The target is a flavodoxin-like domain-containing protein from Bacillota.

Target sequence: MRVLIMHSGEGKIADLAQSLQRSFEKEGSRADLVSAAEGSTPISSAPYDLVCLLSSFSGLFKPKVPVEIDNILKRCTRLEGKKGAAFVPAKLGSTKALRLLMSLMERQGMIVDYFSTLSSPADAQSAAQRLASTAR

Starting nanobody, numbered sequentially along the chain: EVQLVESGGGLVQAGGSLGLSCSASGLRMYTSDQGWYRQAPGKQREFVARIESYLIMKYADTVKGRFTISRDNAKNTVYLQMNSLKPEDTAVYYCSSMKIQEFHYWGQGTLVTVSS

Co-folded model of the target and the binder:
């Protein structure tokens, strides 16, 4: 399958996004990375079977994601009905941050069928393996 | 084995009300989030409402103020009360249950037809 991975662009987040890309490729998928921190070029989701969104977050009680995440979602076209997956780092507040991320994706018309935390390349491999074997 | 079974769909006139139910077996709803989604003929499935495990409710803008999601943990059942129905609310309505690191579980759907 073809996978688009959009991410918030911070160092550890970018590293996890690269691990997720490599993990999808190990599973026989093709995966493209797009940093939300770079550029303003429109992105079409039309070529992709799955769109993953990987974001940092701040705050515990009311987590927030970088504004760049909201912006990249609006910059990305053809998201209505697109299958999605949401990821944040594993730390306190992760579940609320994942729900926020899922809600942002759903406001673009996406169907978020999977959401999880990522803290390591092993987590990325596990997520990619599950997504590659189940959703398609 | 998880099963979600929707009920309560049917034909209703515009401006009317209808209540949907979704009963679960094989999972306890209070440990997860439940949602309602809908798919109109020729359109993509879209989000309608979600109730989170700590009883926080979210709604699509198109239904906010008209639809209410609720859950009865003792009956292991989630509900969607639909008021002020419009013809554009005509769709198959799907129940979903979701948890971190798991795929959504989906029901078979129940048809709601709103006539003008």
């Amino acid at each position: 399958m073809r996978v688009l991975i959009m991410h918030s662009g911070e160092g550890k987040i970018a590293d996890l996004a690269q691990s997720l890309q490599r993990s999808f490729e190990k599973e026989g998928s093709r995966a493209d990375l797009v940093s939300a921190a770079e550029g303003s070029t429109p992105i079409s989701s039309a070529p992709y079977d799955l769109v993953c969104l990987l974001s940092s977050f701040s705050g515990l009680f009311k987590p927030k994601v970088p504004v760049e995440i909201d912006n990249i979602l609006k910059r990305c076209t053809r998201l209505e009905g697109k299958k999605g997956a949401a990821f944040v780092p594993a730390k306190l507040g992760s579940t609320k941050a994942l729900r926020l991320l899922m809600s942002l994706m759903e406001r673009q018309g996406m169907i978020v069928d999977y959401f999880s935390t990522l803290s390591s390349p092993a987590d990325a491999q596990s997520a990619a393996q599950r997504l590659a074997s189940t959703a398609r | 084995e998880v099963q979600l079974v929707e009920s309560g769909g049917g034909l209703v006139q515009a401006g009317g009300s209808l209540g949907l139910s979704c009963s679960a077996s094989g999972l306890r709803m209070y440990t997860s989030d439940q949602g309602w989604y809908r798919q109109a003929p020729g359109k993509q499935r879209e989000f309608v409402a979600r109730i989170e495990s700590y009883l926080i409710m979210k709604y699509a803008d198109t239904v906010k103020g008209r639809f209410t999601i609720s859950r009865d943990n003792a009956k292991n059942t989630v509900y969607l009360q639909m008021n002020s129905l419009k013809p554009e609310d005509t769709a198959v309505y799907y129940c979903s249950s979701m948890k971190i690191q798991e795929f959504h579980y989906w029901g078979q759907g129940t048809l709601v037809t709103v006539s003008s």

All structures and binding outcomes here are a computer model's predictions about the interface, not measurements.

Design 1. The binder's H104, in CDR3, hydrogen-bonds to the backbone of target V112, and both pairs backbones with and rests against target D113. What does H104Y do?

Prediction: Binding is far weaker, and the starting nanobody remains the baseline. The model finds no reliable placement for the variant. Tyrosine may be too long for a site so close to the target's backbone.

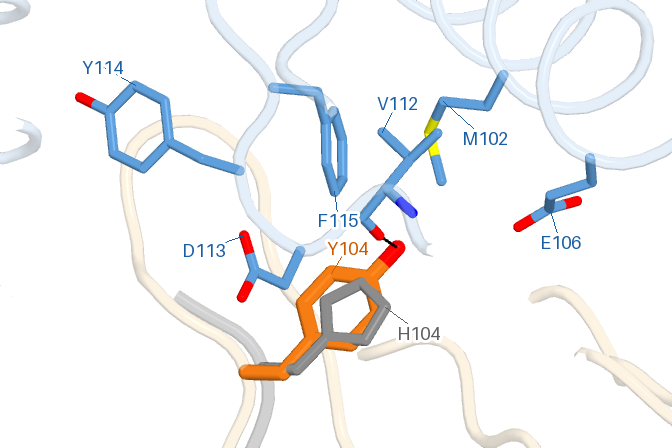
H104Y near target M102, E106 and V112 to F115, with the old side chain gray, the new one orange and target residues blue. Here and below, any dashes link polar atoms that lie close in one sampled model; some don't hold up in repeat predictions, and the text doesn't count them.

Design 2. In CDR2, the binder's R50 lies against target M102, hydrogen-bonds to S103 and forms a salt bridge with E106. Binder K99, in CDR3, only grazes target F115. How does R50I/K99E fare?

Prediction: The pair binds much more weakly, with no dependable docking. Isoleucine cannot supply arginine's salt bridge or hydrogen bond, a likely cause, although the charge reversal at binder position 99 may contribute.

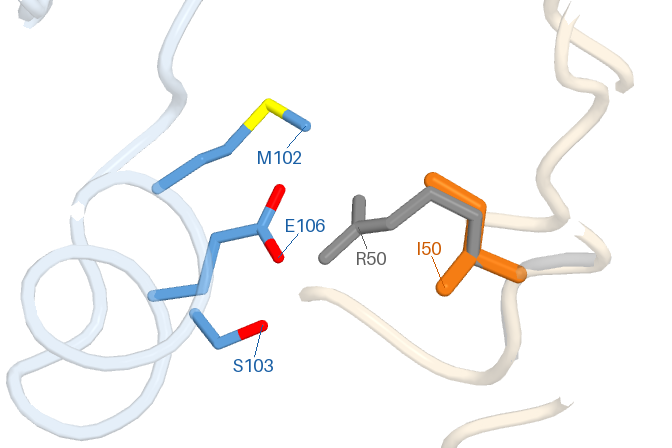
R50I overlaid on the baseline's pose, with target M102, S103 and E106.

Design 3. Also in CDR2, S53 just brushes target R99, while binder Y54 has no consistent partner. What follows from S53Y/Y54R?

Prediction: Binding weakens. Y53 still only brushes target R99, and R54 makes no lasting contact, so the contacts do not explain the loss.

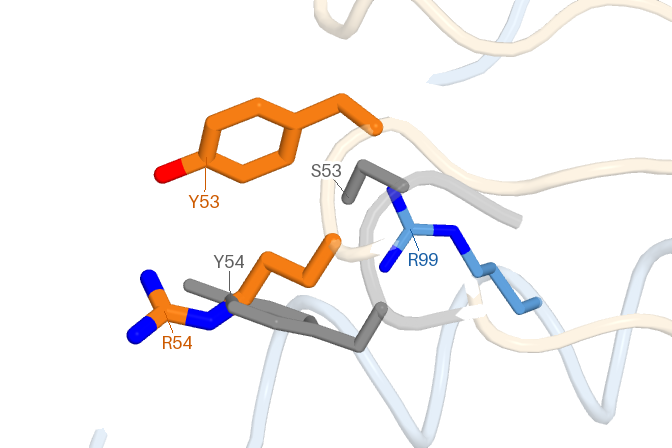
S53Y/Y54R, shown with target R99.

Design 4. The binder's F103, in CDR3, nestles among target D113, Y114, R130, L131 and T134, and its neighbor H104 engages target V112 and D113. What is the effect of F103D/H104E?

Prediction: Binding is far weaker, and the complex cannot be modelled with confidence. Two carboxylates near target D113 would probably be repelled, and the phenyl ring's broad packing surface is gone. The effects of the two substitutions cannot be separated.

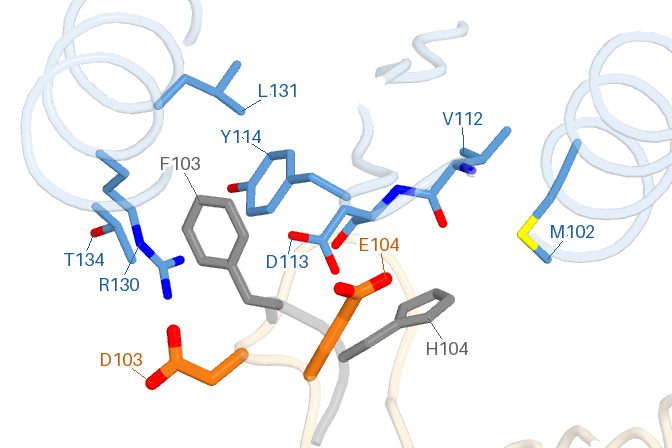
F103D/H104E overlaid on the baseline's pose, with target residues including V112, D113, Y114, R130 and L131.

Design 5. M98, in the binder's CDR3, touches target M102 and F115. How does M98I compare with the baseline?

Prediction: It binds more strongly, and M98I is carried forward as the new baseline. I98 keeps the contact with target F115 and meets D113 in place of M102. A shorter, branched side chain stays hydrophobic while having less flexibility to lose on binding, which may suit this spot.

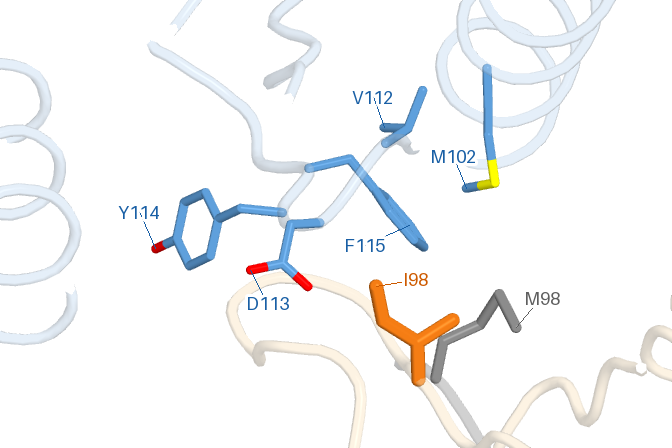
M98I beside target M102 and V112 to F115.

Design 6. The binder's D33, in CDR1, forms a salt bridge with target R99. What happens with D33E?

Prediction: Binding becomes much weaker. E33 keeps the salt bridge and also leans on target R99, but binder I98 and H104 both lose their packing against target D113. The extra methylene may nudge the nanobody out of register, showing how a substitution that preserves charge can disturb contacts elsewhere.

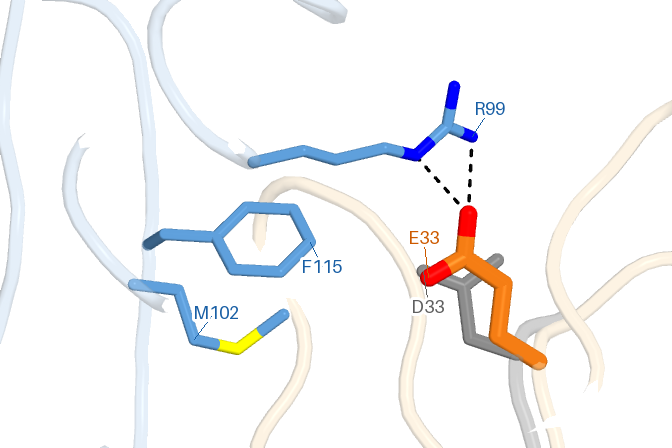
D33E with target R99, M102 and F115.

Design 7. Q101, in CDR3, pairs backbones with target F115, touches and hydrogen-bonds to S116, and has a backbone hydrogen bond with R130. What does Q101R change?

Prediction: Binding is about the same, so the baseline keeps Q101. R101 retains both backbone bonds and the packing against target S116, but hydrogen-bonds to T117 instead of S116. Binder I98 loses its contact with target D113. The preserved backbone bonds may matter more than which neighbor the side chain reaches.

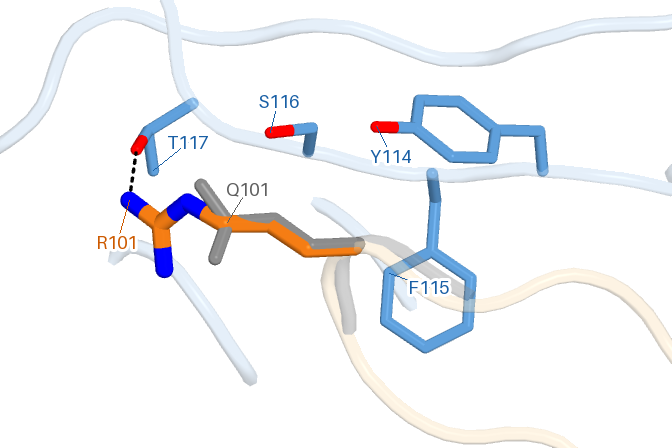
Q101R alongside target Y114, F115, S116 and T117.

Design 8. With I98 in the baseline, binder H104 hydrogen-bonds to the backbone of target V112 and sits against D113. How does H104Y fare in this setting?

Prediction: Once again binding is far weaker, and no trustworthy arrangement emerges. The same result with either methionine or isoleucine at binder position 98 suggests a difficulty with tyrosine itself, perhaps its bulk.

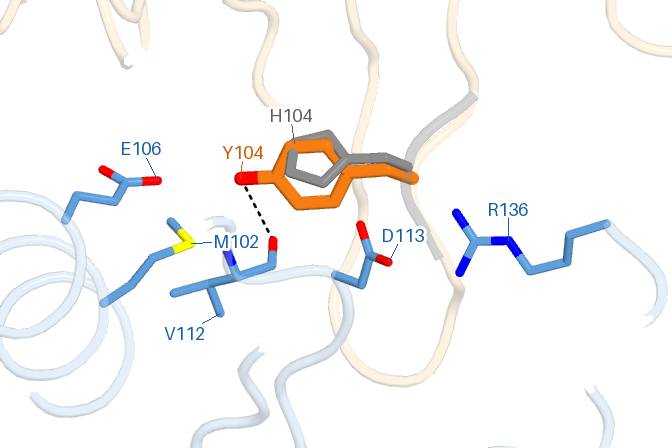
H104Y among target M102, E106, V112, D113 and R136.

Design 9. In CDR1, the binder's D33 pairs its negative charge with target R99. What comes of D33T?

Prediction: Much weaker binding results, without a settled position on the target. Neutral threonine cannot form the salt bridge. Taken with D33E, this suggests that the site needs both the charge and the short reach of aspartate.

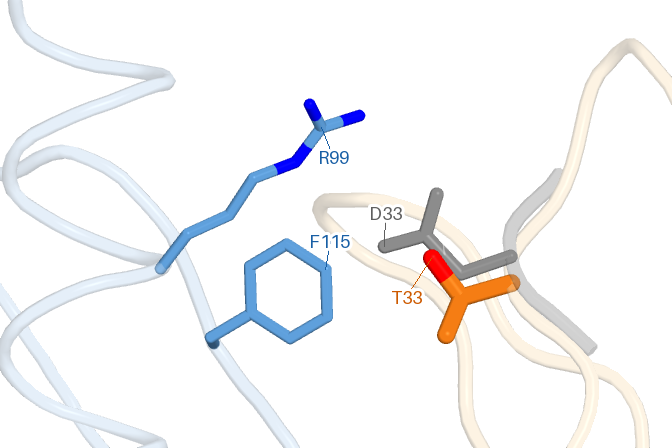
D33T with target R99 and F115.

Design 10. The binder's S53 makes only glancing contact with target R99. What does S53R do?

Prediction: Binding is essentially unchanged, and the baseline keeps serine. R53 also only skims target R99. This position probably lies at the rim, where a flexible side chain can keep its charge clear of the target's arginine.

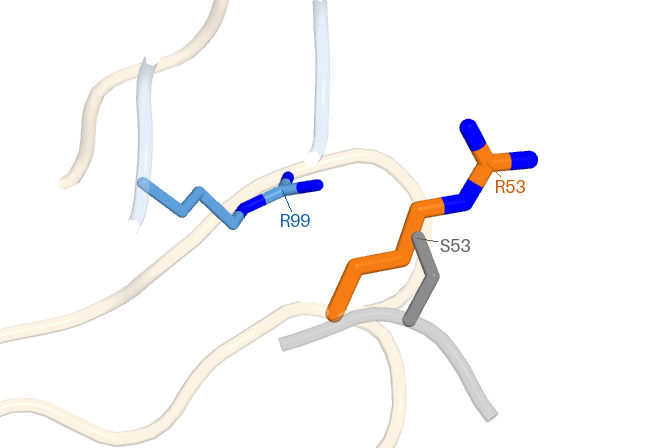
S53R near target R99.

Design 11. Binder R50 engages target M102, S103 and E106, while binder F103 lies among target D113, Y114, R130, L131 and T134. How does R50T/F103Q compare with the baseline?

Prediction: It binds far more weakly, and the model cannot place it reliably. Threonine lacks arginine's reach and charge, and glutamine replaces an aromatic face with a polar amide. Either loss, or both, could be responsible.

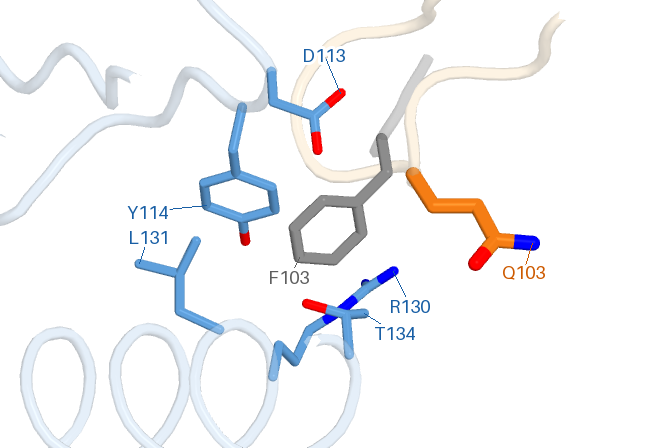
F103Q overlaid on the baseline's pose, with target D113, Y114, R130, L131 and T134.

Design 12. In CDR3, I98 rests on target D113 and F115, and binder F103 spans target D113, Y114, R130, L131 and T134. What is the result of I98R/F103W?

Prediction: Binding is much weaker, despite new polar contacts. R98 still touches target F115, and gains a salt bridge with E106 and a hydrogen bond to the V112 backbone. However, W103 loses target Y114 and R130, binder R50 leaves target M102, and framework E46 comes close to the like-charged target E80. The two larger side chains may shift the whole interface at a cost that the new bonds cannot repay.

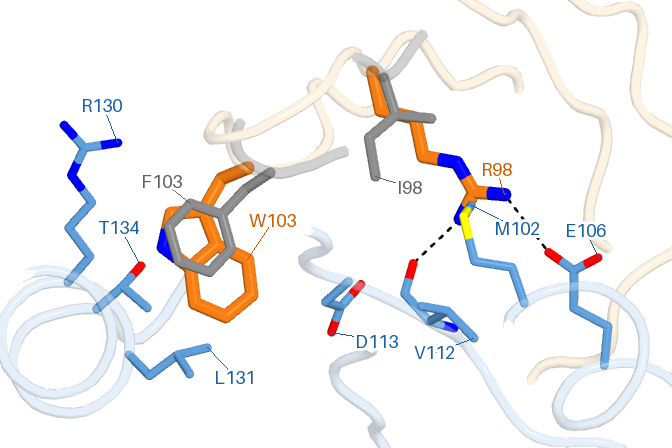
I98R/F103W with target M102, E106, V112, D113, R130, L131 and T134.

Design 13. The baseline's I100, in CDR3, contacts target L98, F115 and S116. What does I100P do?

Prediction: Proline makes binding weaker. P100 reaches only target F115, and binder Q101 loses its hydrogen bond to target S116. The compact ring probably covers less of this partly hydrophobic patch, and its constraint on the backbone may misalign the next residue.

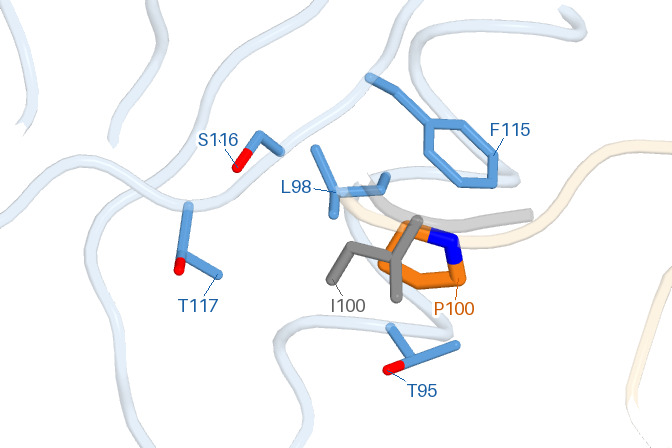
I100P beside target T95, L98, F115, S116 and T117.

Design 14. Binder S53 scarcely reaches target R99, whereas binder Q101 makes hydrogen bonds with target F115, S116 and R130. What happens with S53H/Q101T?

Prediction: The variant binds far more weakly and has no convincing docked structure. Since position 53 accepts arginine, suspicion falls on threonine, whose branching near the backbone might disturb the pairing with target F115. Neither substitution is tested alone, so this remains an inference.

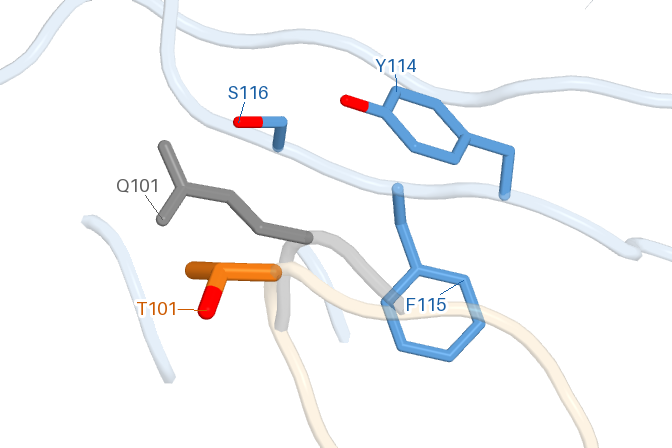
Q101T with target Y114, F115 and S116.

Design 15. The binder's R50 meets a target helix at M102, S103 and E106. How does R50W fare?

Prediction: Binding is far weaker, leaving the binder's placement uncertain. This single substitution isolates position 50. A rigid, neutral indole cannot pair with the charge of target E106 and may not fit where arginine's slender chain does.

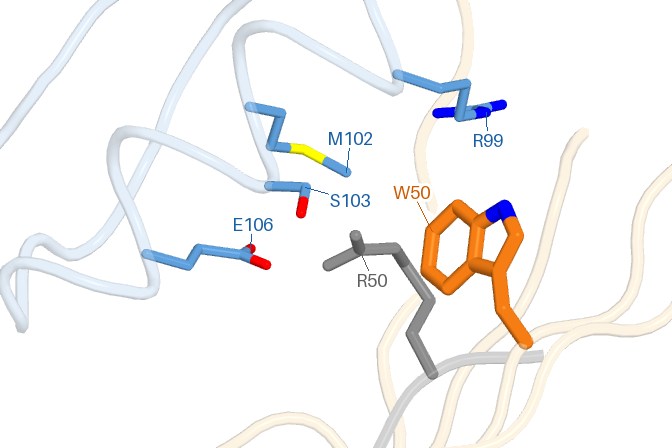
R50W with target R99, M102, S103 and E106.

Design 16. E102, in CDR3, has only marginal contact with target D113, Y114 and R130. What follows from E102D?

Prediction: Binding comes out weaker, even though D102 gains a salt bridge with target R130. The contacts do not account for this, and an added salt bridge is evidently no guarantee of improvement.

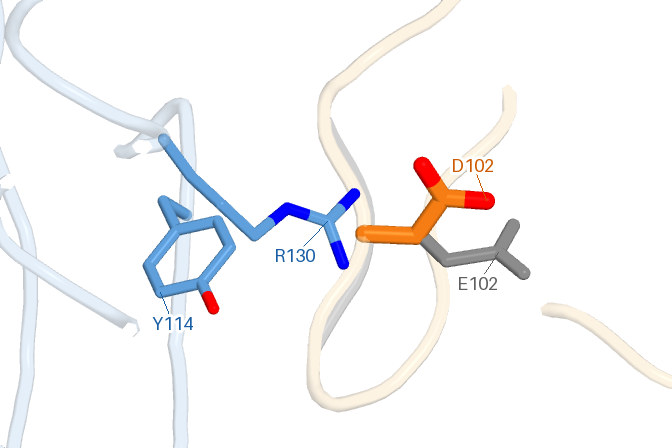
E102D near target Y114 and R130.

Design 17. Binder S53 grazes target R99, while binder H104 hydrogen-bonds to the backbone of target V112 and lies against D113. What is the effect of S53W/H104L?

Prediction: Together they give stronger binding, and both join M98I in the baseline. W53 now rests on target T95. L104 gives up the bond to target V112, but packs against D113 and pairs backbones with it. Tryptophan may add useful surface at the rim, and leucine may fit where the longer tyrosine does not, though neither can be credited alone. Histidine's hydrogen bond appears dispensable.

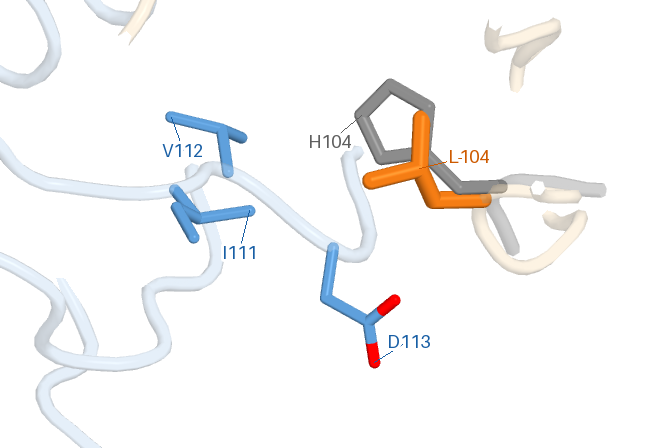
H104L beside target I111, V112 and D113.

Design 18. The baseline's W53, in CDR2, sits against target T95. What does W53F do?

Prediction: Binding is stronger, and F53 is kept. It touches both target T95 and R99, while binder F103 gains a contact with target R136. The smaller ring may settle better between T95 and R99, which lie about one helical turn apart. The similar tyrosine in design 3 made no such packing, but it carried a hydroxyl and came with Y54R.

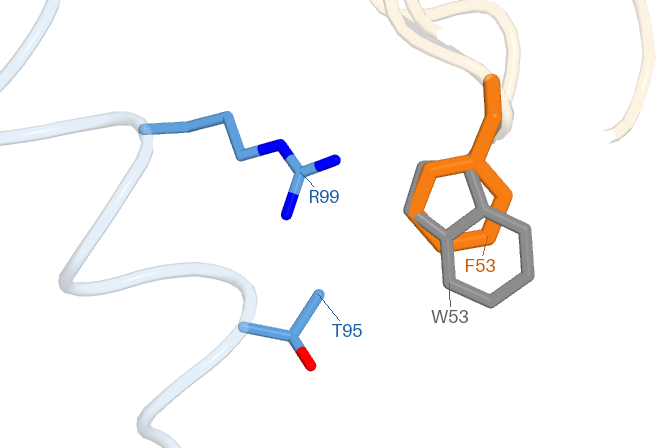
W53F with target T95 and R99.

The best design overall is S53F/M98I/H104L, with a confidently modelled interface and far stronger predicted binding than the starting nanobody.

Final sequence: EVQLVESGGGLVQAGGSLGLSCSASGLRMYTSDQGWYRQAPGKQREFVARIEFYLIMKYADTVKGRFTISRDNAKNTVYLQMNSLKPEDTAVYYCSSIKIQEFLYWGQGTLVTVSS

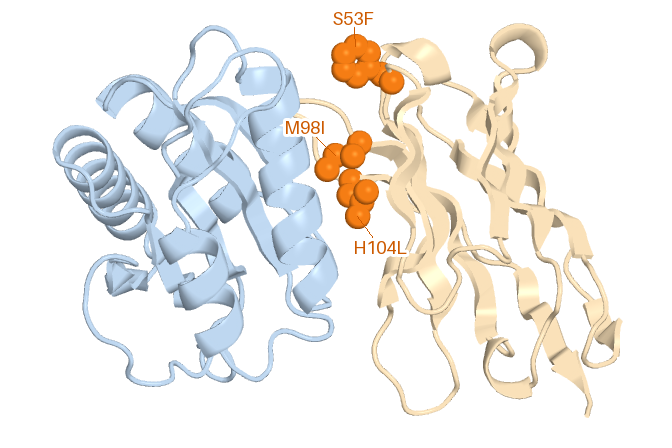
The final complex, with the target pale blue, the binder pale orange and the side chains of S53F/M98I/H104L as orange spheres.

Against this target, the predictions favor a CDR3 that runs along target D113 to S116, held by backbone hydrogen bonds from binder positions 101 and 104. Around those bonds they favor hydrophobic side chains of the appropriate size: isoleucine at 98 and 100, phenylalanine at 103 and leucine at 104, the last tested only alongside an aromatic residue at 53. Position 101 accepts glutamine or arginine. Facing the target's helix, they favor binder D33 paired with target R99, binder R50 paired with target E106, and a phenylalanine at binder position 53 against target T95 and R99. The framework adds packing, including Y37, R45 and W106 against target I111, though these positions were never varied.

The predictions argue against lengthening or neutralizing the binder's D33, replacing R50, shortening E102, or placing proline at 100 or tyrosine at 104. Polar residues or tryptophan at 103, arginine at 98, threonine at 101 and glutamate at 104 also look unfavorable, although that evidence comes only from paired substitutions.